Minibinder designs against a Listeriaceae 8-oxo-dGTP diphosphatase

The target was 8-oxo-dGTP diphosphatase from Listeriaceae.

Target sequence: MQKDIHVVGAIIQKNNKILCVQRAYSAVNGADWEFPGGKIEPGETPEQALIREVQEEIGCVITVNQAFDHTVYAYEFANVHLTCFLCDLITGEPILHVHQAMKWLNTNELSDLKWSPANLPAVEKLQKKDV

Starting binder sequence: MTPEEVYRELRRFLRDFVRADGAGQMETEERMYDLLAEVPPGRVGAPLLRLEREVRARARAVADRDRPLHAAYRYFLHLLRKARRRFGDGALAR

Predicted starting complex, target first:
Amino acid sequence: MQKDIHVVGAIIQKNNKILCVQRAYSAVNGADWEFPGGKIEPGETPEQALIREVQEEIGCVITVNQAFDHTVYAYEFANVHLTCFLCDLITGEPILHVHQAMKWLNTNELSDLKWSPANLPAVEKLQKKDV
Amino acid sequence: MTPEEVYRELRRFLRDFVRADGAGQMETEERMYDLLAEVPPGRVGAPLLRLEREVRARARAVADRDRPLHAAYRYFLHLLRKARRRFGDGALAR
């Protein structure tokens, strides 16, 4: 039986660009790009989890607007339910507390990155809305 | 499990985490949560703090020499702090 993991991701927008962050993997593996976020903890709403994770990971305060995409991606160990929310940056400059790198990209530049598989549907949806 | 046994298992998770790809890192996180959920109350806080101190020292040691490894240690510290909040002493008050 596969467990289900519920994760939130922040599509943070500022000056018509979207914040993308790169997780660090072992030196022998390429690192994928993702939206900042993490697991929903017991007792949290998705929005509360996202505000907490963004503050912890990059030191920023955001508004969480509407849910934009929900994707289920099946890994061998679990089904990951990723809900991505449109967000606006209120205060702070992103700091790499836990990520290897970051980029602010226009929507038409998002495909230049190698994305974590669970994030791909949201990325593709962002690019289609821009058309 | 004793606190010492918890600490040894957490060290195994650290080793697995820094050697893994993205899927392996997520799996390691889930295995760590599964283990901590099985440990009797009161036995996880100290080993989590002990490992946190160790990982912080490891992160400092590589900060200017190995950016991917440094970020992996920082990510694992993030996971340890989240685990301490969920499984450590007392509920999160704020």

All structures and all effects on binding described here were predicted by computation, and none was measured.

Design 1. Tried R85S on the starting binder; predicted binding dropped. In helix 4, binder R85 had formed salt bridges with target E41 and E56 while lying near the positive target R52. The short, neutral serine made no steady contact, and binder A71 gained packing against target A24. The contacts alone did not establish whether the lost bridges caused the drop. The edit was discarded.

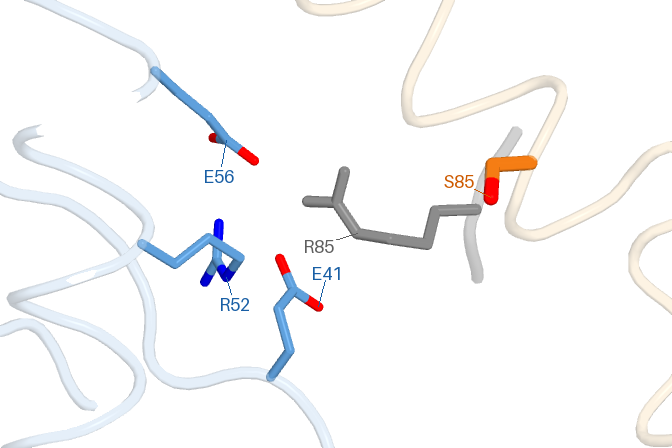
R85S with target E41, R52 and E56, showing the old side chain in gray, the new in orange and target residues in blue. In every panel, a dashed line is a polar contact in that particular model; the text follows the consensus of the predictions, so the two can differ.

Design 2. When A23M and R85Q were introduced, the computed verdict was a large impairment. In helix 2, binder M23 rested against target Y75, as alanine had. Glutamine at 85 lost the arginine's salt bridges, although binder R86 now paired with target E41 and binder D21 met target Y25. The cost could not be assigned to either edit, and neither was kept.

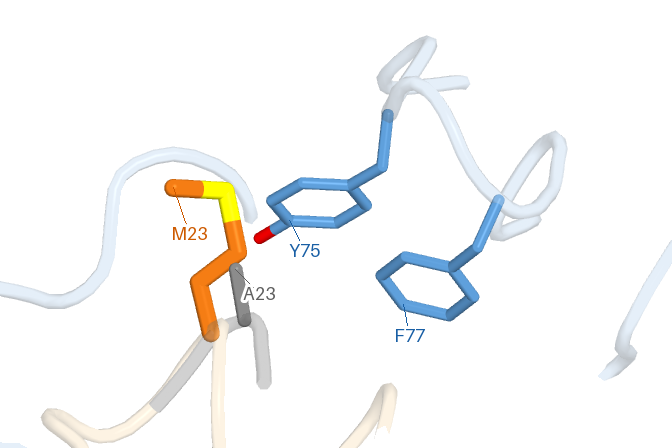
A23M beside target Y75 and F77.

Design 3. Carrying G88A, the binder was predicted to bind like the current lead, still the starting sequence. Neither residue at this loop position held a contact with the target. Binder R85 lost its salt bridge to target E41, suggesting that this pairing was dispensable. Glycine stayed.

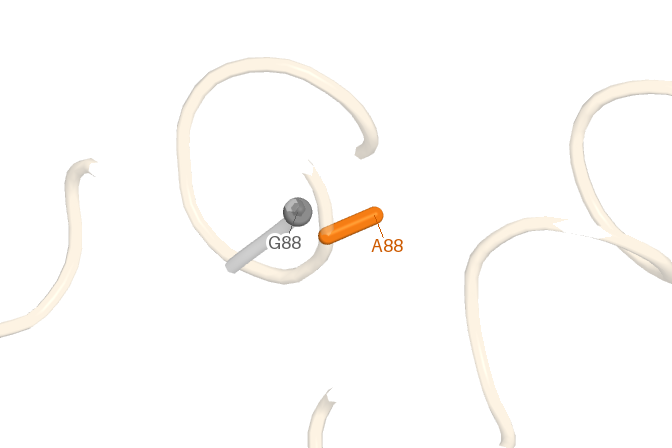
G88A, with no target residue near enough to draw.

Design 4. As far as predicted binding went, F17M with A20I was detrimental. In helix 1, binder F17 had grazed target R23, whereas methionine grazed target Y25. In the adjoining loop, isoleucine kept the alanine's faint contact with target Y25 but not with S26. Binder Y75 also came away from target R23, so the harm may have been indirect. Both edits were dropped.

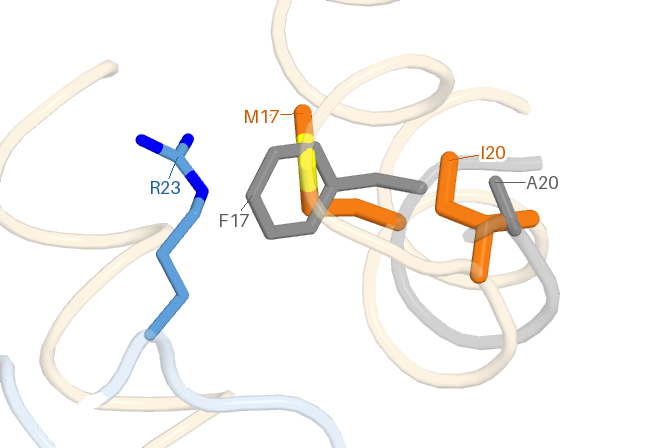
F17M and A20I with target R23.

Design 5. Tried P68A; modelled binding held steady. In helix 4, binder P68 had packed against target Q100, while alanine only brushed target A24, Y25 and Q100. Binder Y75 gained a hydrogen bond to target R23. The proline ring appeared unnecessary, but the current lead was unchanged.

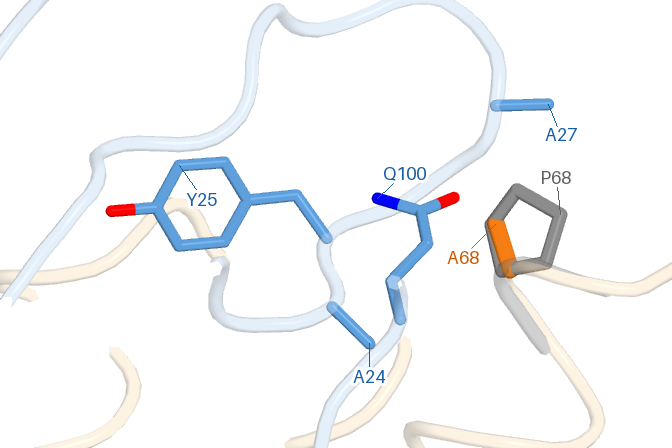
P68A among target A24, Y25, A27 and Q100.

Design 6. With E27I introduced, the predicted result was impairment. Both glutamate and isoleucine at this helix 2 position lay against target F77, so the contacts did not explain the loss. An aromatic neighbor was evidently no guarantee that a more hydrophobic side chain would help. Glutamate was retained.

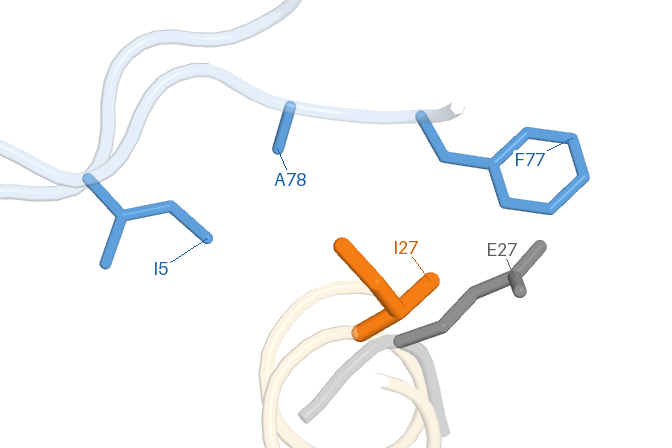
E27I near target I5, F77 and A78.

Design 7. Carrying P68S, the binder was expected to bind about as well as the current lead. Serine replaced the proline's packing against target Q100 with a hydrogen bond to the same residue. Taken with P68A, this suggested that the site tolerated small side chains, polar or not. The edit was not adopted.

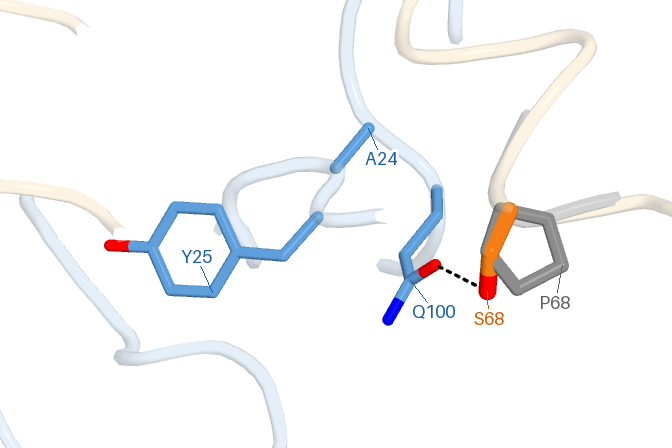
P68S with target A24, Y25 and Q100.

Design 8. For modelled binding, Q25K was detrimental. In helix 2, binder Q25 had hydrogen-bonded to target R23 and the backbone of target A24. Lysine kept only the packing against target Y25, and binder R86 left target P42. An amide can both donate and accept hydrogen bonds, whereas lysine only donates, which probably suited this loop less well. Glutamine stayed.

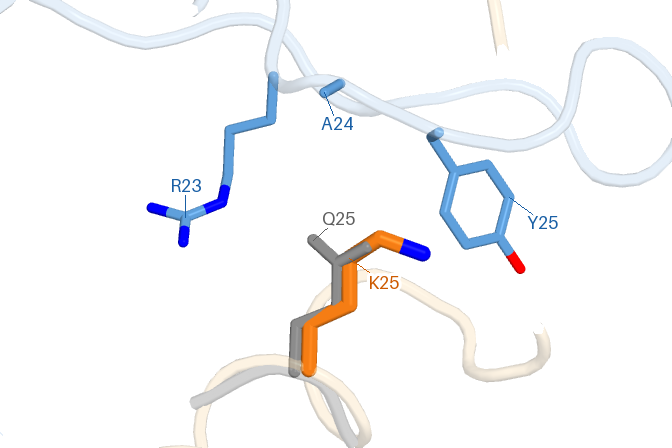
Q25K beside target R23, A24 and Y25.

Design 9. Tried Y33F with P68A; predicted binding rose. In helix 2, binder F33 only skimmed target K39, as tyrosine had, but binder E29 gained packing and a salt bridge with that lysine. Alanine at 68 traded packing against target Q100 for light contact with target A24, Y25, S26 and Q100. Since P68A alone had been neutral, the gain pointed to Y33F, alone or in combination; removing the hydroxyl may have helped E29 reach its partner. This design became the current lead.

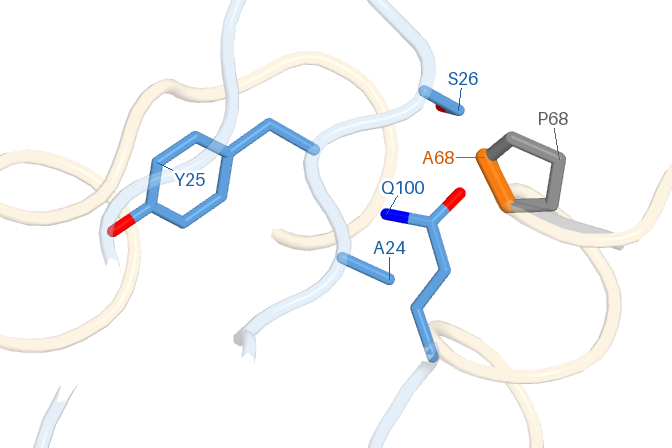
P68A with target A24, Y25, S26 and Q100.

Design 10. When G88A was introduced into the new lead, the computed verdict was no change. As before, this loop position had no lasting target contact with or without the added methyl group. The edit was left out.

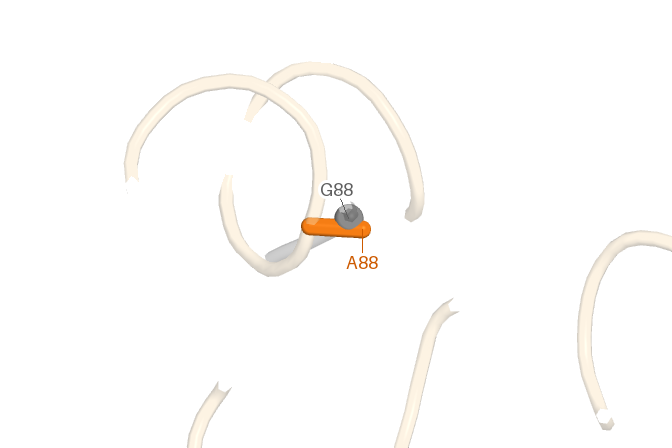
G88A, with no target residue within drawing range.

Design 11. Carrying Y75R and L79I, both in helix 4, the binder was predicted to bind worse than the current lead. Binder Y75 had packed against target R23 and V98. Arginine kept the V98 contact and added salt bridges to target E34 and E57 and a hydrogen bond to target H99, but brought positive charge close to R23. Repulsion, or the cost of stripping water from a charge, may have outweighed those bonds. Position 79 made no steady contact either way, though isoleucine favors helices less than leucine. The effects were not separated, and both edits were discarded.

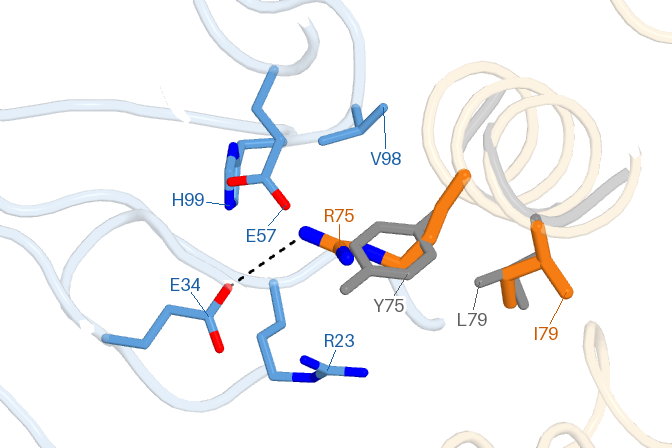
Y75R and L79I with target R23, E34, E57, V98 and H99.

Design 12. As far as computed binding went, L77A was beneficial. Neither leucine nor alanine at this helix 4 position engaged the target. Along the same helix, however, binder A68 gained packing against target Y25, binder A72 against target A24, and binder R74 added a hydrogen bond to target H97. Removing bulk may have let the helix settle better against these loops. The edit joined Y33F and P68A in the current lead.

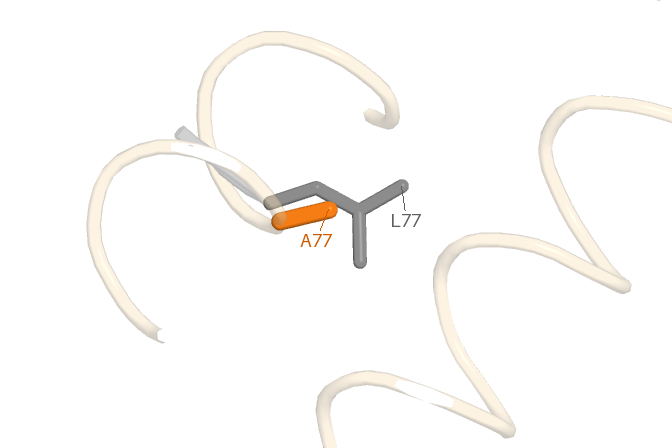
L77A, with no target residue close enough to show.

Design 13. Tried R74T; binding dropped in the model. From helix 4, binder R74 had hydrogen-bonded to the backbone of target L96 and H97, and had also packed against and bonded to the histidine itself. Threonine kept only the H97 backbone bond, and binder A68 lost its packing with target Y25 and S26. Arginine's reach and multiple donors probably suited this loop, and it was retained.

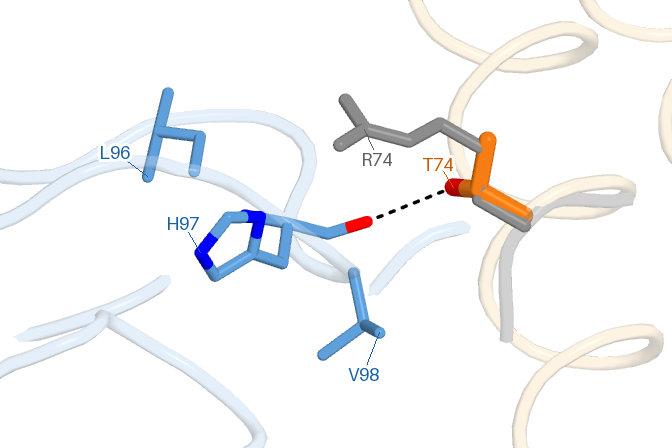
R74T beside target L96, H97 and V98.

Design 14. With R85E introduced, the prediction was essentially no change. Glutamate gave up the arginine's salt bridges to target E41 and E56, but also removed a positive charge from beside target R52. Binder K82 picked up a bridge to target E41, possibly compensating. Despite the result for R85S, arginine therefore seemed inessential, at least in this background. The current lead stood.

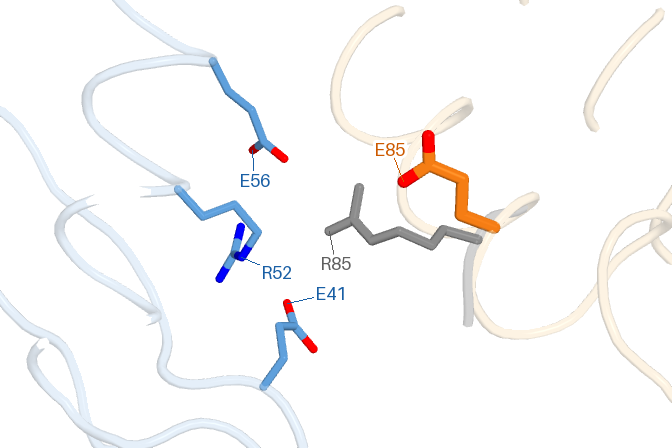
R85E with target E41, R52 and E56.

Design 15. Carrying R67N, the binder roughly matched the current lead in predicted binding. In helix 4, arginine had leaned against target Q100, whereas asparagine hydrogen-bonded to its backbone. That bond may have offset the loss of binder A72's packing with target A24 and of a bond from binder R74 to target H97. The edit was not carried forward.

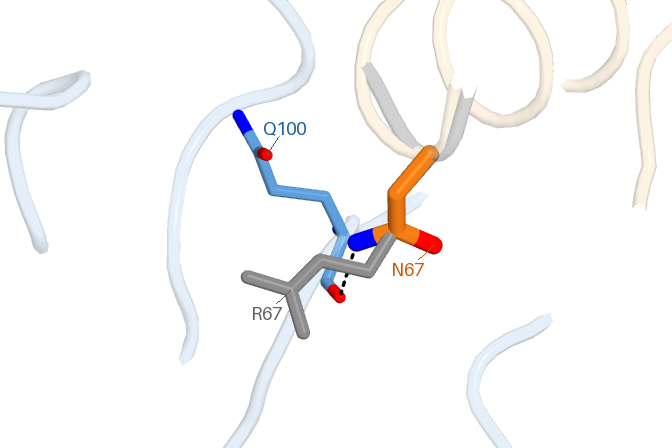
R67N next to target Q100.

Design 16. For predicted binding, Q25N was strongly detrimental. Asparagine lost the glutamine's hydrogen bond to the target A24 backbone and only grazed target R23, A24 and Y25. Binder D21, A23 and A68 lost packing, while binder M26 and Y75 gained some. Asparagine carries the same amide on a shorter chain, so this result and Q25K suggested that both reach and chemistry mattered. Glutamine stayed.

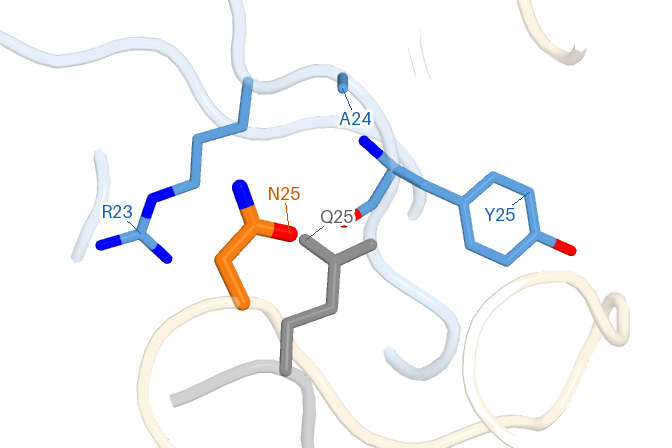
Q25N with target R23, A24 and Y25.

Design 17. When D21M and A72L were introduced, the modelled verdict was severe impairment. Binder loop residue 21 shifted its packing from target Y25 to A27. In helix 4, leucine lost the alanine's fit against target A24 and merely brushed target Y25. Binder A23 and M26 left target Y75, with M26 meeting target I5 and V80 instead, and binder E29 lost its bridge to target K39. The pose appeared to have shifted, though neither edit could be singled out. Both were dropped.

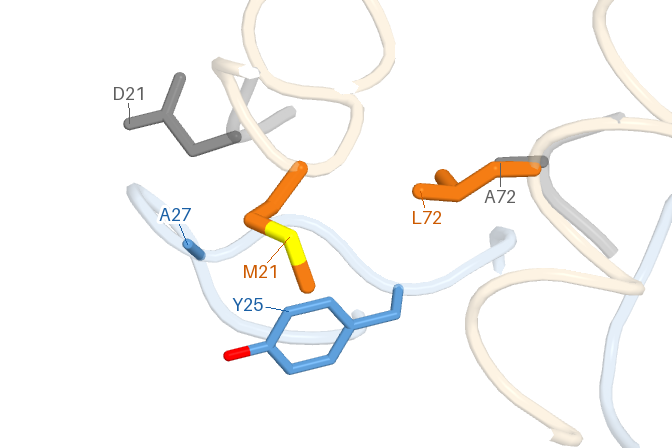
D21M and A72L with target Y25 and A27, the old binder overlaid on the new pose.

Design 18. Carrying A71L, the binder was predicted to bind far worse than the current lead. In helix 4, binder A71 had nestled among target A24, H99 and Q100; leucine no longer met H99. Binder Q25 lost its backbone bond to target A24, and binder D21 and R67 lost packing. The larger side chain probably wedged the surfaces apart, and alanine was kept.

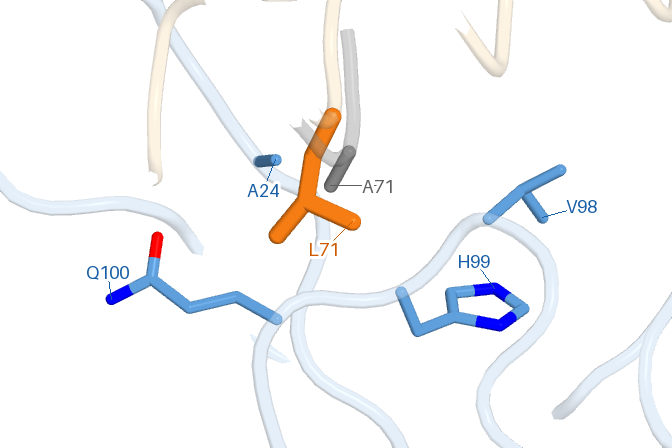
A71L among target A24, V98, H99 and Q100.

Design 19. As far as modelled binding went, G22P with A68Q was highly detrimental. In helix 2, the faint contacts of residue 22 moved from target R23 and Y25 to target G30 and D32. Glutamine at 68 still packed against target Y25 but no longer against S26. Binder D21 left target Y25, and binder Q25 and A72 lost their hold on target A24. Proline's rigidity, glutamine's bulk or both may have unseated this region. Neither edit was kept.

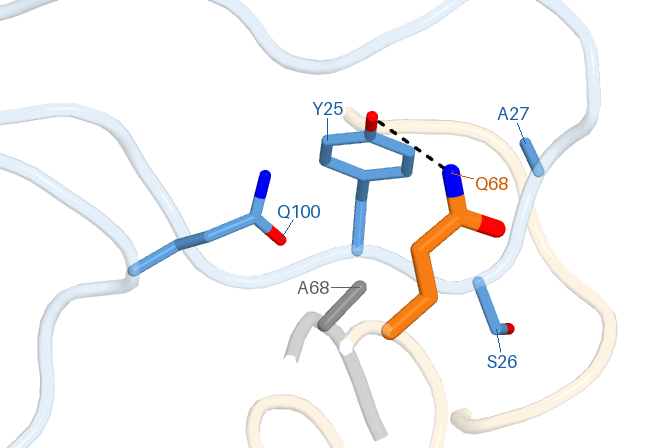
A68Q with target Y25, S26, A27 and Q100.

The best overall was design 12, carrying Y33F, P68A and L77A. It was predicted to bind far better than the starting binder, with a confidently modelled interface.

Final binder sequence: MTPEEVYRELRRFLRDFVRADGAGQMETEERMFDLLAEVPPGRVGAPLLRLEREVRARARAVADRDRALHAAYRYFAHLLRKARRRFGDGALAR

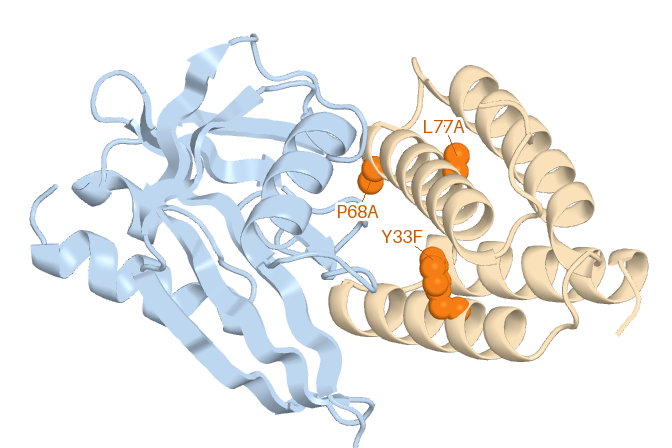
The final complex, with the target in pale blue, the binder in pale orange and side chains that differ from the start as orange spheres.

On binder helix 2, the predictions favored glutamine at 25 to reach the target A24 backbone. They also favored a packing surface of binder A23, M26 and E27 over the aromatic patch of target Y75 and F77, and acidic residues at 29, 30 and 34 facing the target lysines K3 and K39.

On helix 4, they favored small residues at 68, 71 and 72 beside the target's A24 to S26 loop, most clearly alanine at 71, and a long hydrogen-bond donor, arginine, at 74 for target L96 and H97. Binder Y75 and H78 covered target V98 with their rings, and binder K82 paired with target E53, while the value of binder R85 depended on its replacement or background. The gains came with phenylalanine at 33 and alanine at 77, positions with little or no direct target contact.

The predictions disfavored lysine or asparagine at 25, isoleucine at 27, leucine at 71, threonine at 74 and serine at 85. Paired edits also cautioned, less conclusively, against proline at 22, bulk at 68 or 72, and a positive charge at binder position 75 next to target R23.